# Designing a minibinder for a Nocardia phosphopantetheine-binding protein

Target, a phosphopantetheine-binding protein from Nocardia, or possibly one domain of it: MNEEFVSIIRARLPFLTDEEPLLPDANLTDLGLDSLRTVSLLLDLEDALAISLPDSIVGDPETFSTPQRLWQAVDEVRANS

Starting binder, 80 residues: SISLIRLEVIYQILEEYPFLSDVFTDETVEMIKRMPDGDFFFVLIDILRVLRENEEAENLSYEEVKAIIKEILEEAIEAQ

Co-folded model of the target and the binder:
């Protein structure tokens, strides 16, 4: 995961302190990622990385479960664009 | 509960975008509360995308934005 991606996710996680690392397997819901923050995170990522995630990826509940899952989705879309 | 979570999301949207208050009628809110979770999630994406894009471009009036959001909601409700 690159630093831009991590920075974008951290902005939407109210329960992750500035001194805590964002672990690849962290449970994002436990860190405060609710429905509105998930949509905001999606739109932040699409804008910052100039990508569009397909509905099949966005609609998969595992996509936003951990940073590693979300990065895999982003990386796959970037590789195919 | 799911209904309380969805009401909170709607209220957060209205706090930032008060001009949308007449889009979220009591009838529309009741229909939103009954949507499947996946349908609600995609409706929320569509609404927020329209709002964010218009903030950046400033090319639509409030009435035009309301009309687009009403259409998003009507289509999602009719698909039930």
């Amino acid at each position: 995961m690159n630093e831009e991606f991590v920075s974008i996710i951290r902005a939407r996680l109210p329960f992750l302190t500035d001194e805590e690392p964002l672990l690849p397997d962290a449970n994002l819901t436990d860190l405060g990622l609710d429905s509105l923050r998930t949509v905001s995170l999606l739109l932040d990522l699409e804008d910052a990385l100039a990508i569009s995630l397909p509905d099949s990826i966005v609609g998969d509940p595992e996509t936003f479960s951990t940073p590693q899952r979300l990065w895999q989705a982003v990386d796959e879309v970037r590789a195919n664009s | 509960s799911i209904s309380l979570i969805r009401l909170e999301v709607i209220y957060q949207i209205l706090e930032e975008y008060p001009f949308l208050s007449d889009v979220f009628t009591d009838e529309t809110v009741e229909m939103i509360k009954r949507m499947p979770d996946g349908d609600f999630f995609f409706v929320l994406i569509d609404i927020l995308r329209v709002l964010r894009e218009n903030e950046e471009a400033e090319n639509l009036s409030y009435e035009e934005v309301k009309a687009i959001i009403k259409e998003i909601l009507e289509e999602a409700i009719e698909a039930q």

The target's site is mostly helical. It combines nonpolar residues such as L36, V39, L42, L43 and V58 with polar S35 and acidic D44, E46, D47 and D55. The binder faces it with helix 4 and part of helix 1.

All structures and binding outcomes here are computed, and none is measured. Each variant is built from, and compared with, the best design so far, called the current lead.

## Variant 1: I5D

Problem: Binder I5, in helix 1, has no steady contact with the target. What does aspartate do here?

Solution: Predicted binding is improved, and I5D is carried forward. D5 hydrogen-bonds to target S35, so the gain probably comes from giving that serine a polar partner.

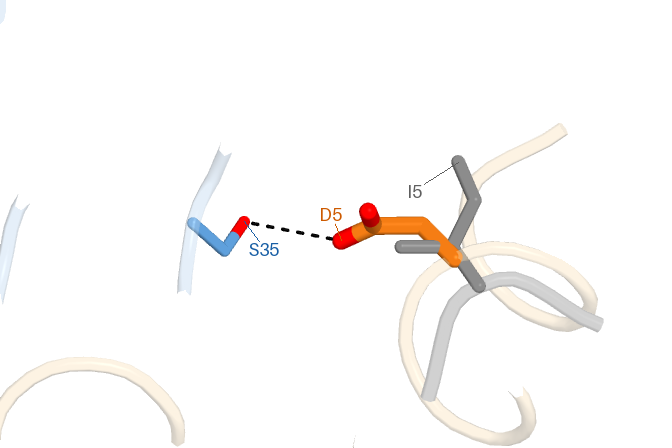
I5D beside target S35, with the old side chain in gray, the new one in orange and target residues in blue. The close-ups each come from a single predicted structure, whose polar contacts are dashed; the discussion ignores those that don't recur across predictions.

## Variant 2: F41D

Problem: Binder F41, in helix 4, rests against target T38, V39 and V58. Can aspartate take its place?

Solution: Computed binding goes down sharply. D41 holds no steady contact, and a short, charged side chain is probably ill suited to this largely nonpolar patch.

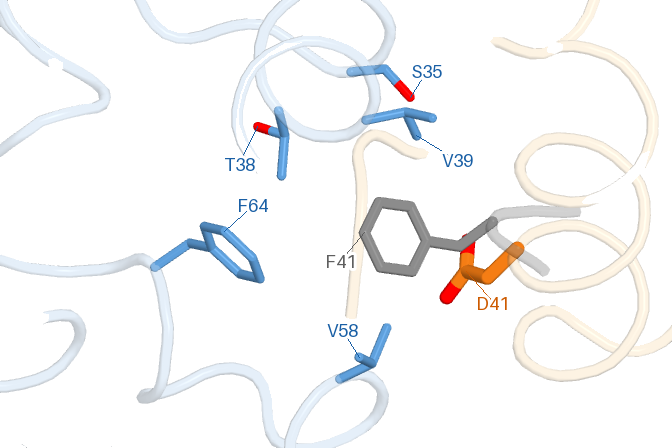
F41D with target S35, T38, V39, V58 and F64.

## Variant 3: Q12T, L44A and R52S

Problem: Binder Q12, in helix 1, touches target L36. In helix 4, L44 meets target S35, L36 and V39, while R52 lies against target L43 and forms salt bridges with D44 and D47, near the like-charged R12. What happens when all three are shortened?

Solution: Predicted binding is greatly reduced, and the model cannot place the binder with confidence. Lost packing and salt bridges are plausible causes, but no single mutation can be blamed.

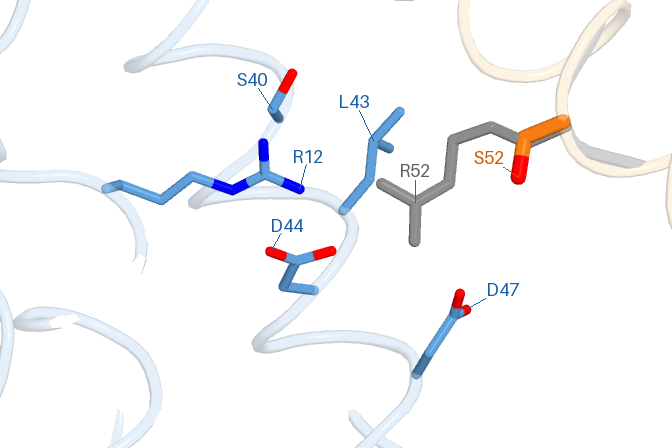
R52S, overlaid on the current lead's pose, with target R12, S40, L43, D44 and D47.

## Variant 4: R49S

Problem: Binder R49, in helix 4, forms a salt bridge with target E46. What does a change to serine do?

Solution: Predicted binding is essentially unchanged, so the current lead stays. S49 only grazes target L43, while binder V9 gains contact with target L36. The salt bridge seems dispensable, perhaps because water competes for exposed charges.

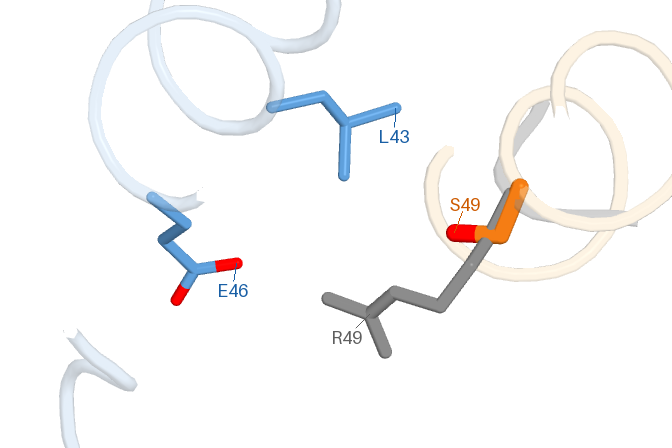
R49S with target L43 and E46.

## Variant 5: D5Y

Problem: Binder D5 hydrogen-bonds to target S35. How does tyrosine compare?

Solution: The mutation is predicted to weaken binding. Y5 keeps a hydrogen bond to S35 and also leans against it, so the contacts do not explain the loss. The ring may be too bulky here.

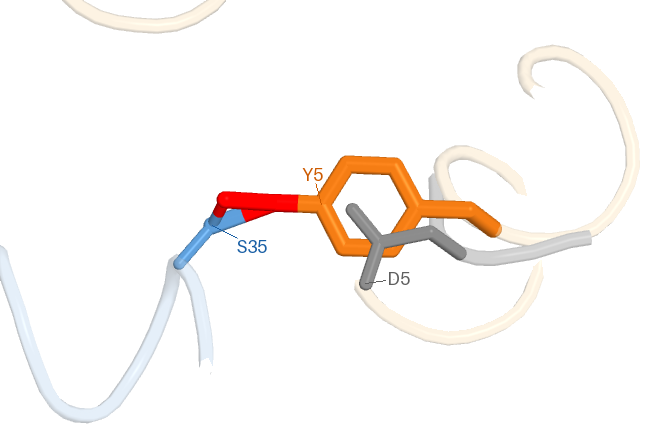
D5Y with target S35.

## Variant 6: I45M

Problem: Binder I45, in helix 4, sits against target V39 and L42. What does methionine change?

Solution: This mutation is expected to hurt binding. M45 reaches the same residues, but binder F42 loses target G59. The longer, more flexible chain may shift the neighboring packing.

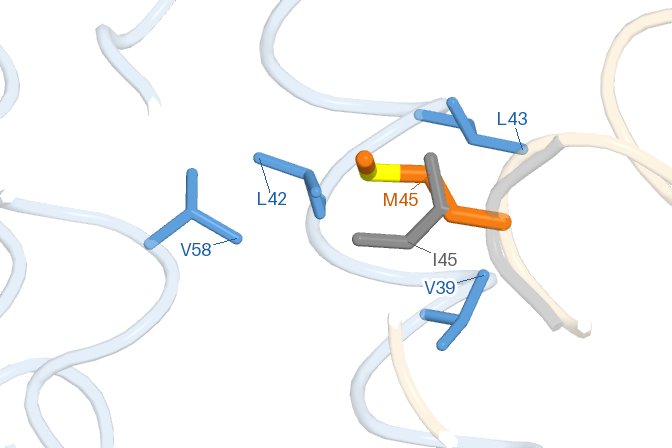
I45M with target V39, L42, L43 and V58.

## Variant 7: L44F

Problem: Binder L44 covers target S35, L36 and V39. How does phenylalanine fare here?

Solution: Computed binding goes down steeply. F44 keeps L36 and V39 but loses S35. Binder L4 now touches that serine, and D5's hydrogen bond to it disappears. The ring probably crowds the spot and displaces helix 1.

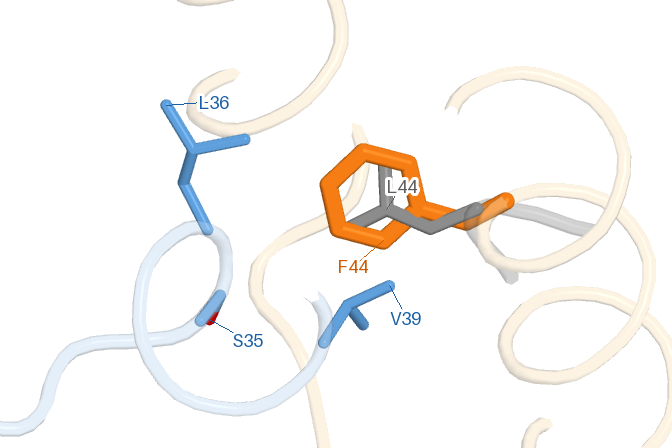
L44F with target S35, L36 and V39.

## Variant 8: I45F

Problem: Binder I45 contacts target V39 and L42. What does an aromatic ring do in its place?

Solution: It is predicted to diminish binding greatly. F45 adds contact with target L43, but binder L44 loses target L36. As with methionine, a neighbor's packing suffers, suggesting that the space suits compact isoleucine.

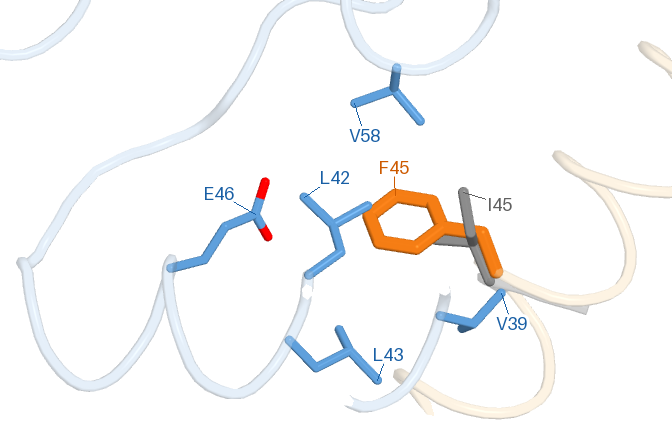
I45F with target V39, L42, L43, E46 and V58.

## Variant 9: E27K

Problem: Binder E27, in helix 3, makes no steady target contact. Does reversing its charge matter?

Solution: Computed binding stays about level, and the mutation is not kept. K27 also finds no partner, probably because it lies away from the interface.

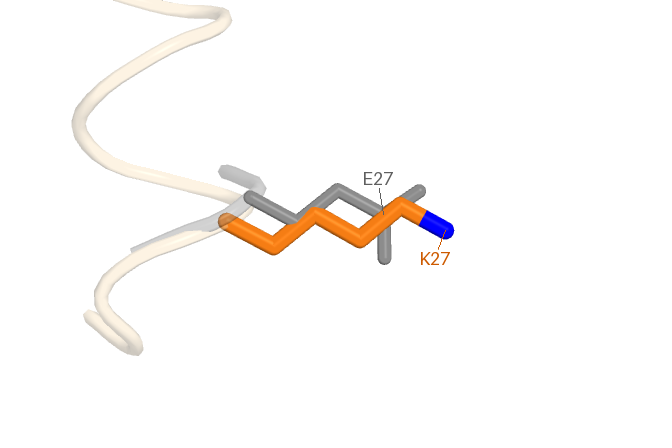
E27K, with no target residue close enough to be drawn.

## Variant 10: F41H

Problem: Binder F41 lies on target T38, V39 and V58. Can histidine's ring do the same job?

Solution: Predicted binding is much reduced. H41 merely brushes V39. Its smaller, more polar ring apparently cannot cover this patch.

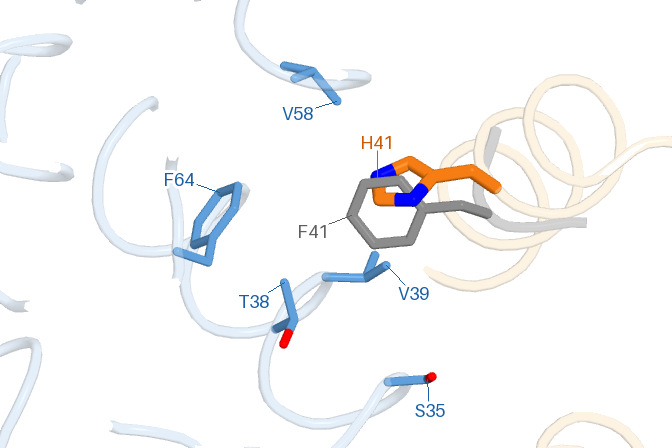
F41H with target S35, T38, V39, V58 and F64.

## Variant 11: F42V

Problem: Binder F42, in helix 4, spans target D55, V58 and G59. What follows from a change to valine?

Solution: The mutation is expected to hurt binding badly. V42 retains only D55. Binder I45 picks up target V58, but binder L44 loses target L36. Valine seems too short to span this surface.

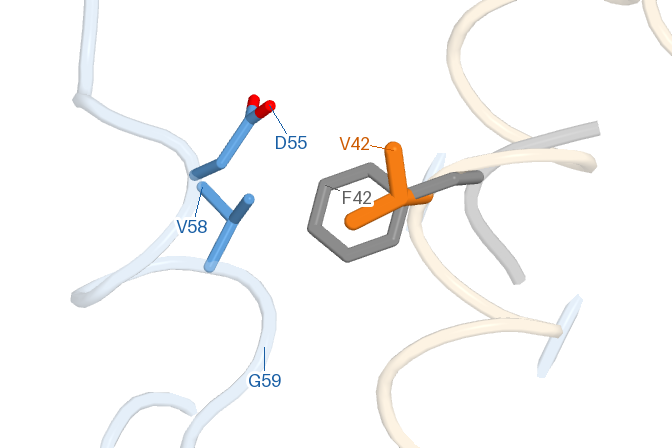
F42V with target D55, V58 and G59.

## Variant 12: F41I

Problem: Binder F41 engages target T38, V39 and V58. Is nonpolar isoleucine a substitute?

Solution: Computed binding goes down, though less than with aspartate or histidine. I41 has only faint contact with target S35 and V39. Nonpolar character seems to count, but so does phenylalanine's reach.

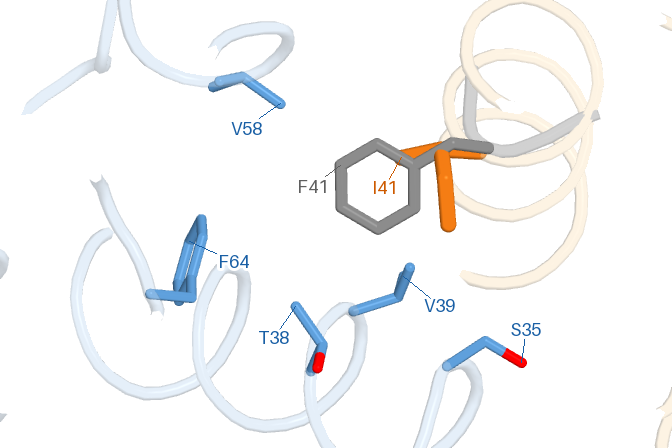
F41I with target S35, T38, V39, V58 and F64.

## Variant 13: Q12N

Problem: Binder Q12 touches target L36. What does the shorter asparagine do?

Solution: Predicted binding is about the same, and the current lead stands. N12 still touches L36, so the exact length appears unimportant.

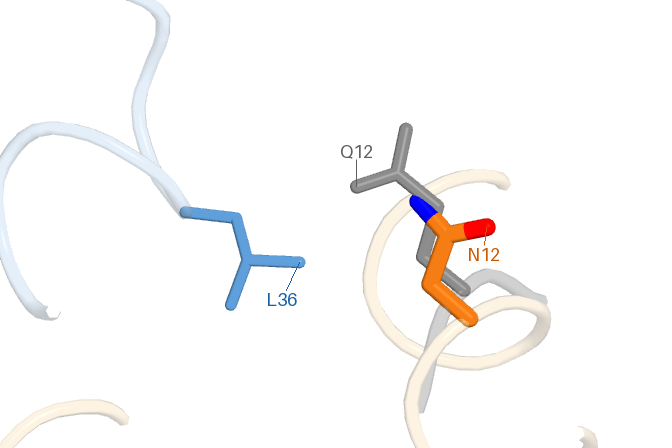
Q12N with target L36.

## Variant 14: V9A

Problem: Binder V9, in helix 1, lightly touches target S35 and L36. What is the effect of alanine?

Solution: V9A is predicted to strengthen binding and joins I5D in the current lead. A9 only grazes L36. Binder D5, however, now nestles against S35 and hydrogen-bonds to its backbone too, despite nearing the like-charged target D34. The smaller side chain probably lets helix 1 settle closer.

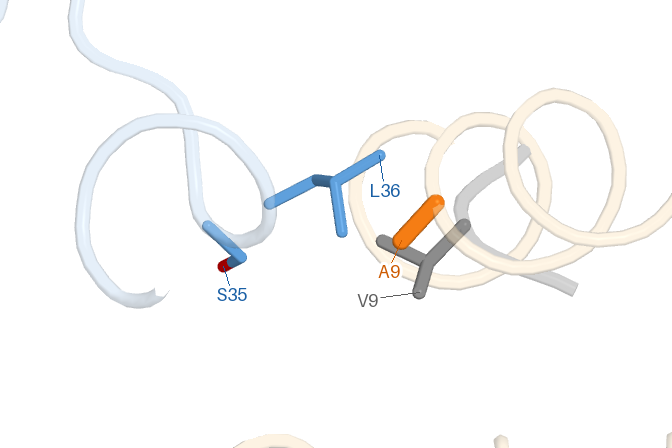
V9A with target S35 and L36.

## Variant 15: F42H

Problem: Binder F42 covers target D55, V58 and G59. How does histidine compare?

Solution: Predicted binding is reduced. H42 is left with a faint contact to D55. A larger nonpolar ring probably lies better over V58 and the surface exposed by glycine.

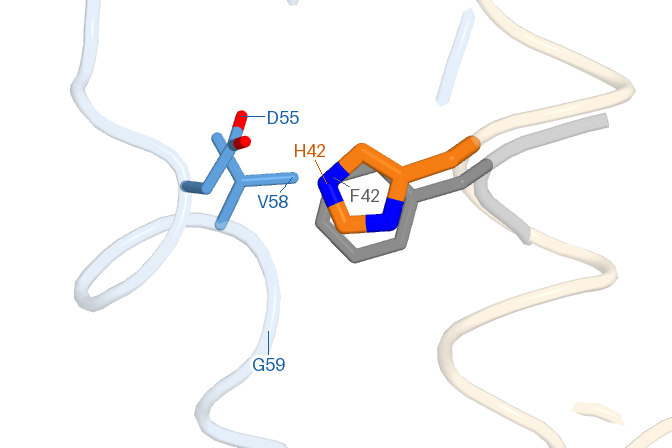
F42H with target D55, V58 and G59.

## Variant 16: D5E

Problem: Binder D5 sits against target S35, near D34, and hydrogen-bonds to the serine's side chain and backbone. What does one more methylene do?

Solution: Glutamate is predicted to weaken binding. E5 keeps the hydrogen bonds but rests on D34 instead of S35. Binder F41 loses a contact it has in the current lead with target F64, and binder L44 loses target L36. Together with tyrosine, this suggests that the hydrogen bond works best from a short side chain.

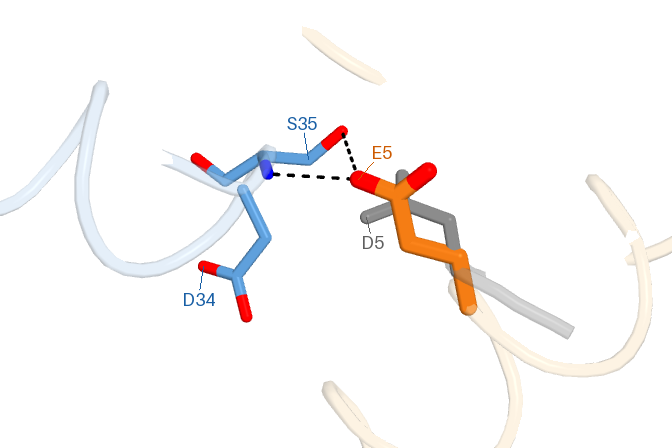
D5E with target D34 and S35.

## Variant 17: F42L

Problem: Binder F42 lies across target D55, V58 and G59. Can leucine stand in?

Solution: Computed binding goes down. Binder L42 keeps only D55, although binder I45 gains target V58. Like valine and histidine, leucine seems to lack the breadth this surface needs.

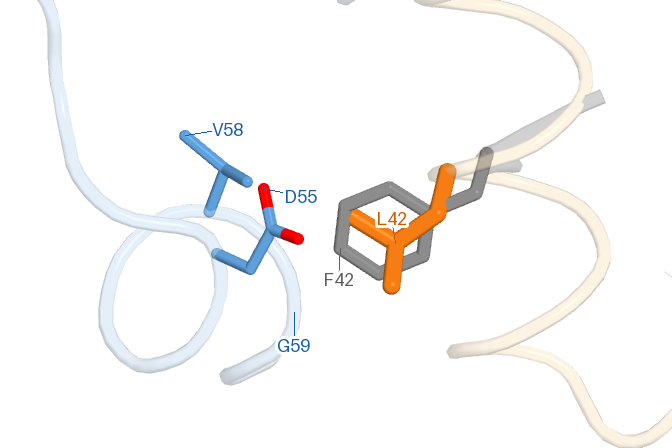
F42L with target D55, V58 and G59.

## Variant 18: Q12R

Problem: Binder Q12 contacts target L36. What does a positive charge do here?

Solution: Predicted binding is effectively unchanged, and the mutation is not carried forward. The new arginine keeps L36 and forms a salt bridge with target D34, but also approaches target R37. Attraction and repulsion may cancel, or this position may simply matter little.

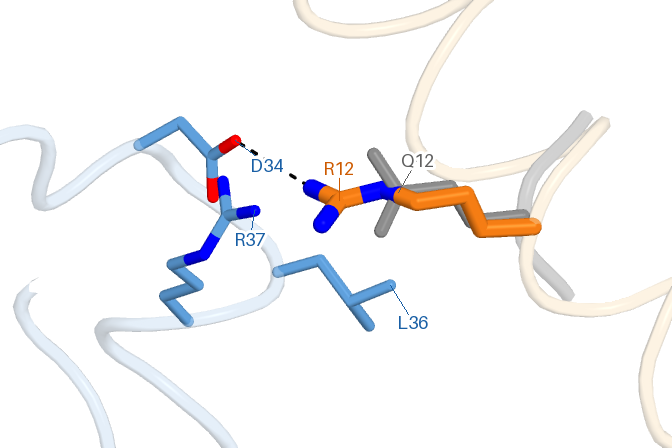
Q12R with target D34, L36 and R37.

## Variant 19: Q12G, F40Y and L48M

Problem: Binder Q12 touches target L36. In helix 4, F40 skims target S35, and L48 lies against target L36 and V39. What do these mutations do together?

Solution: The combination is predicted to boost binding and becomes the current lead. G12 has little contact with L36, Y40 presses against S35 and hydrogen-bonds to it, and M48 keeps leucine's partners. The new hydrogen bond is a plausible contributor, but no variant isolates any of these mutations.

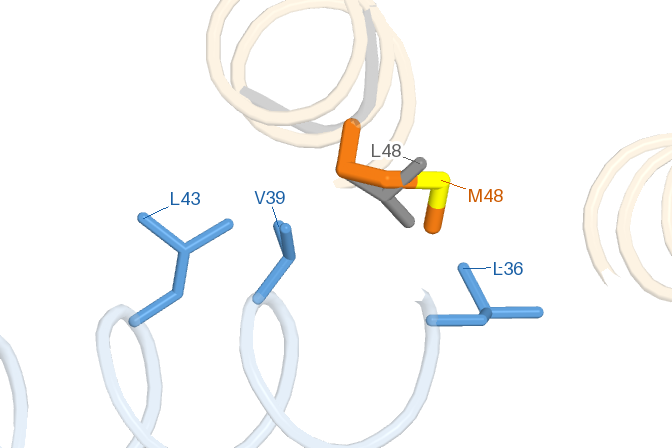
L48M with target L36, V39 and L43.

## The final design

Variant 19 is the best design overall, carrying I5D, V9A, Q12G, F40Y and L48M. Its predicted binding is greatly improved over the start, and its interface is modelled with confidence.

Final sequence: SISLDRLEAIYGILEEYPFLSDVFTDETVEMIKRMPDGDYFFVLIDIMRVLRENEEAENLSYEEVKAIIKEILEEAIEAQ

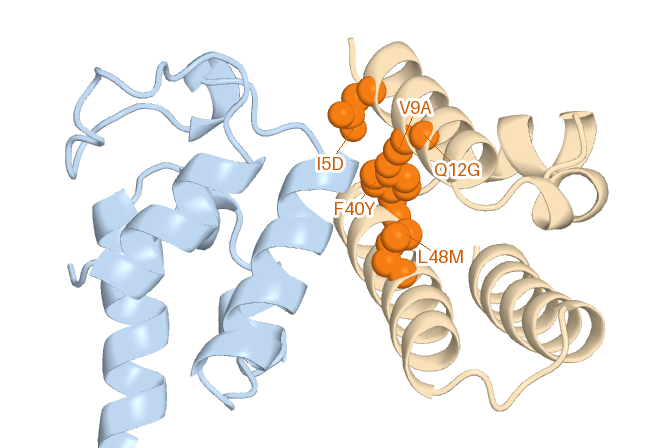
The final complex, with the target in pale blue, the binder in pale orange and side chains that differ from the start as orange spheres.

## What this target wants from a binder

The predictions favor a closely fitted nonpolar face on helix 4. Binder position 41 calls for phenylalanine against target T38, V39, V58 and F64, and position 42 for another across target D55, V58 and G59. Binder L44 suits target S35, L36 and V39, while I45 suits target V39 and L42. Methionine or leucine at binder position 48 covers target L36 and V39.

At target S35, the predictions favor a short hydrogen-bonding partner, binder D5, with a small alanine nearby at position 9. Binder Y40 also bonds to that serine, and binder R52 pairs with target D44 and D47, though neither is tested alone. Binder positions 12, 27 and 49 tolerate the single mutations tried.

The changes to avoid, as predicted, are smaller or more polar residues at binder positions 41 and 42, aromatic rings at 44 and 45, methionine at 45, longer side chains at 5, and shortening 12, 44 and 52 together. An added contact is not expected to help when it disturbs the packing around it.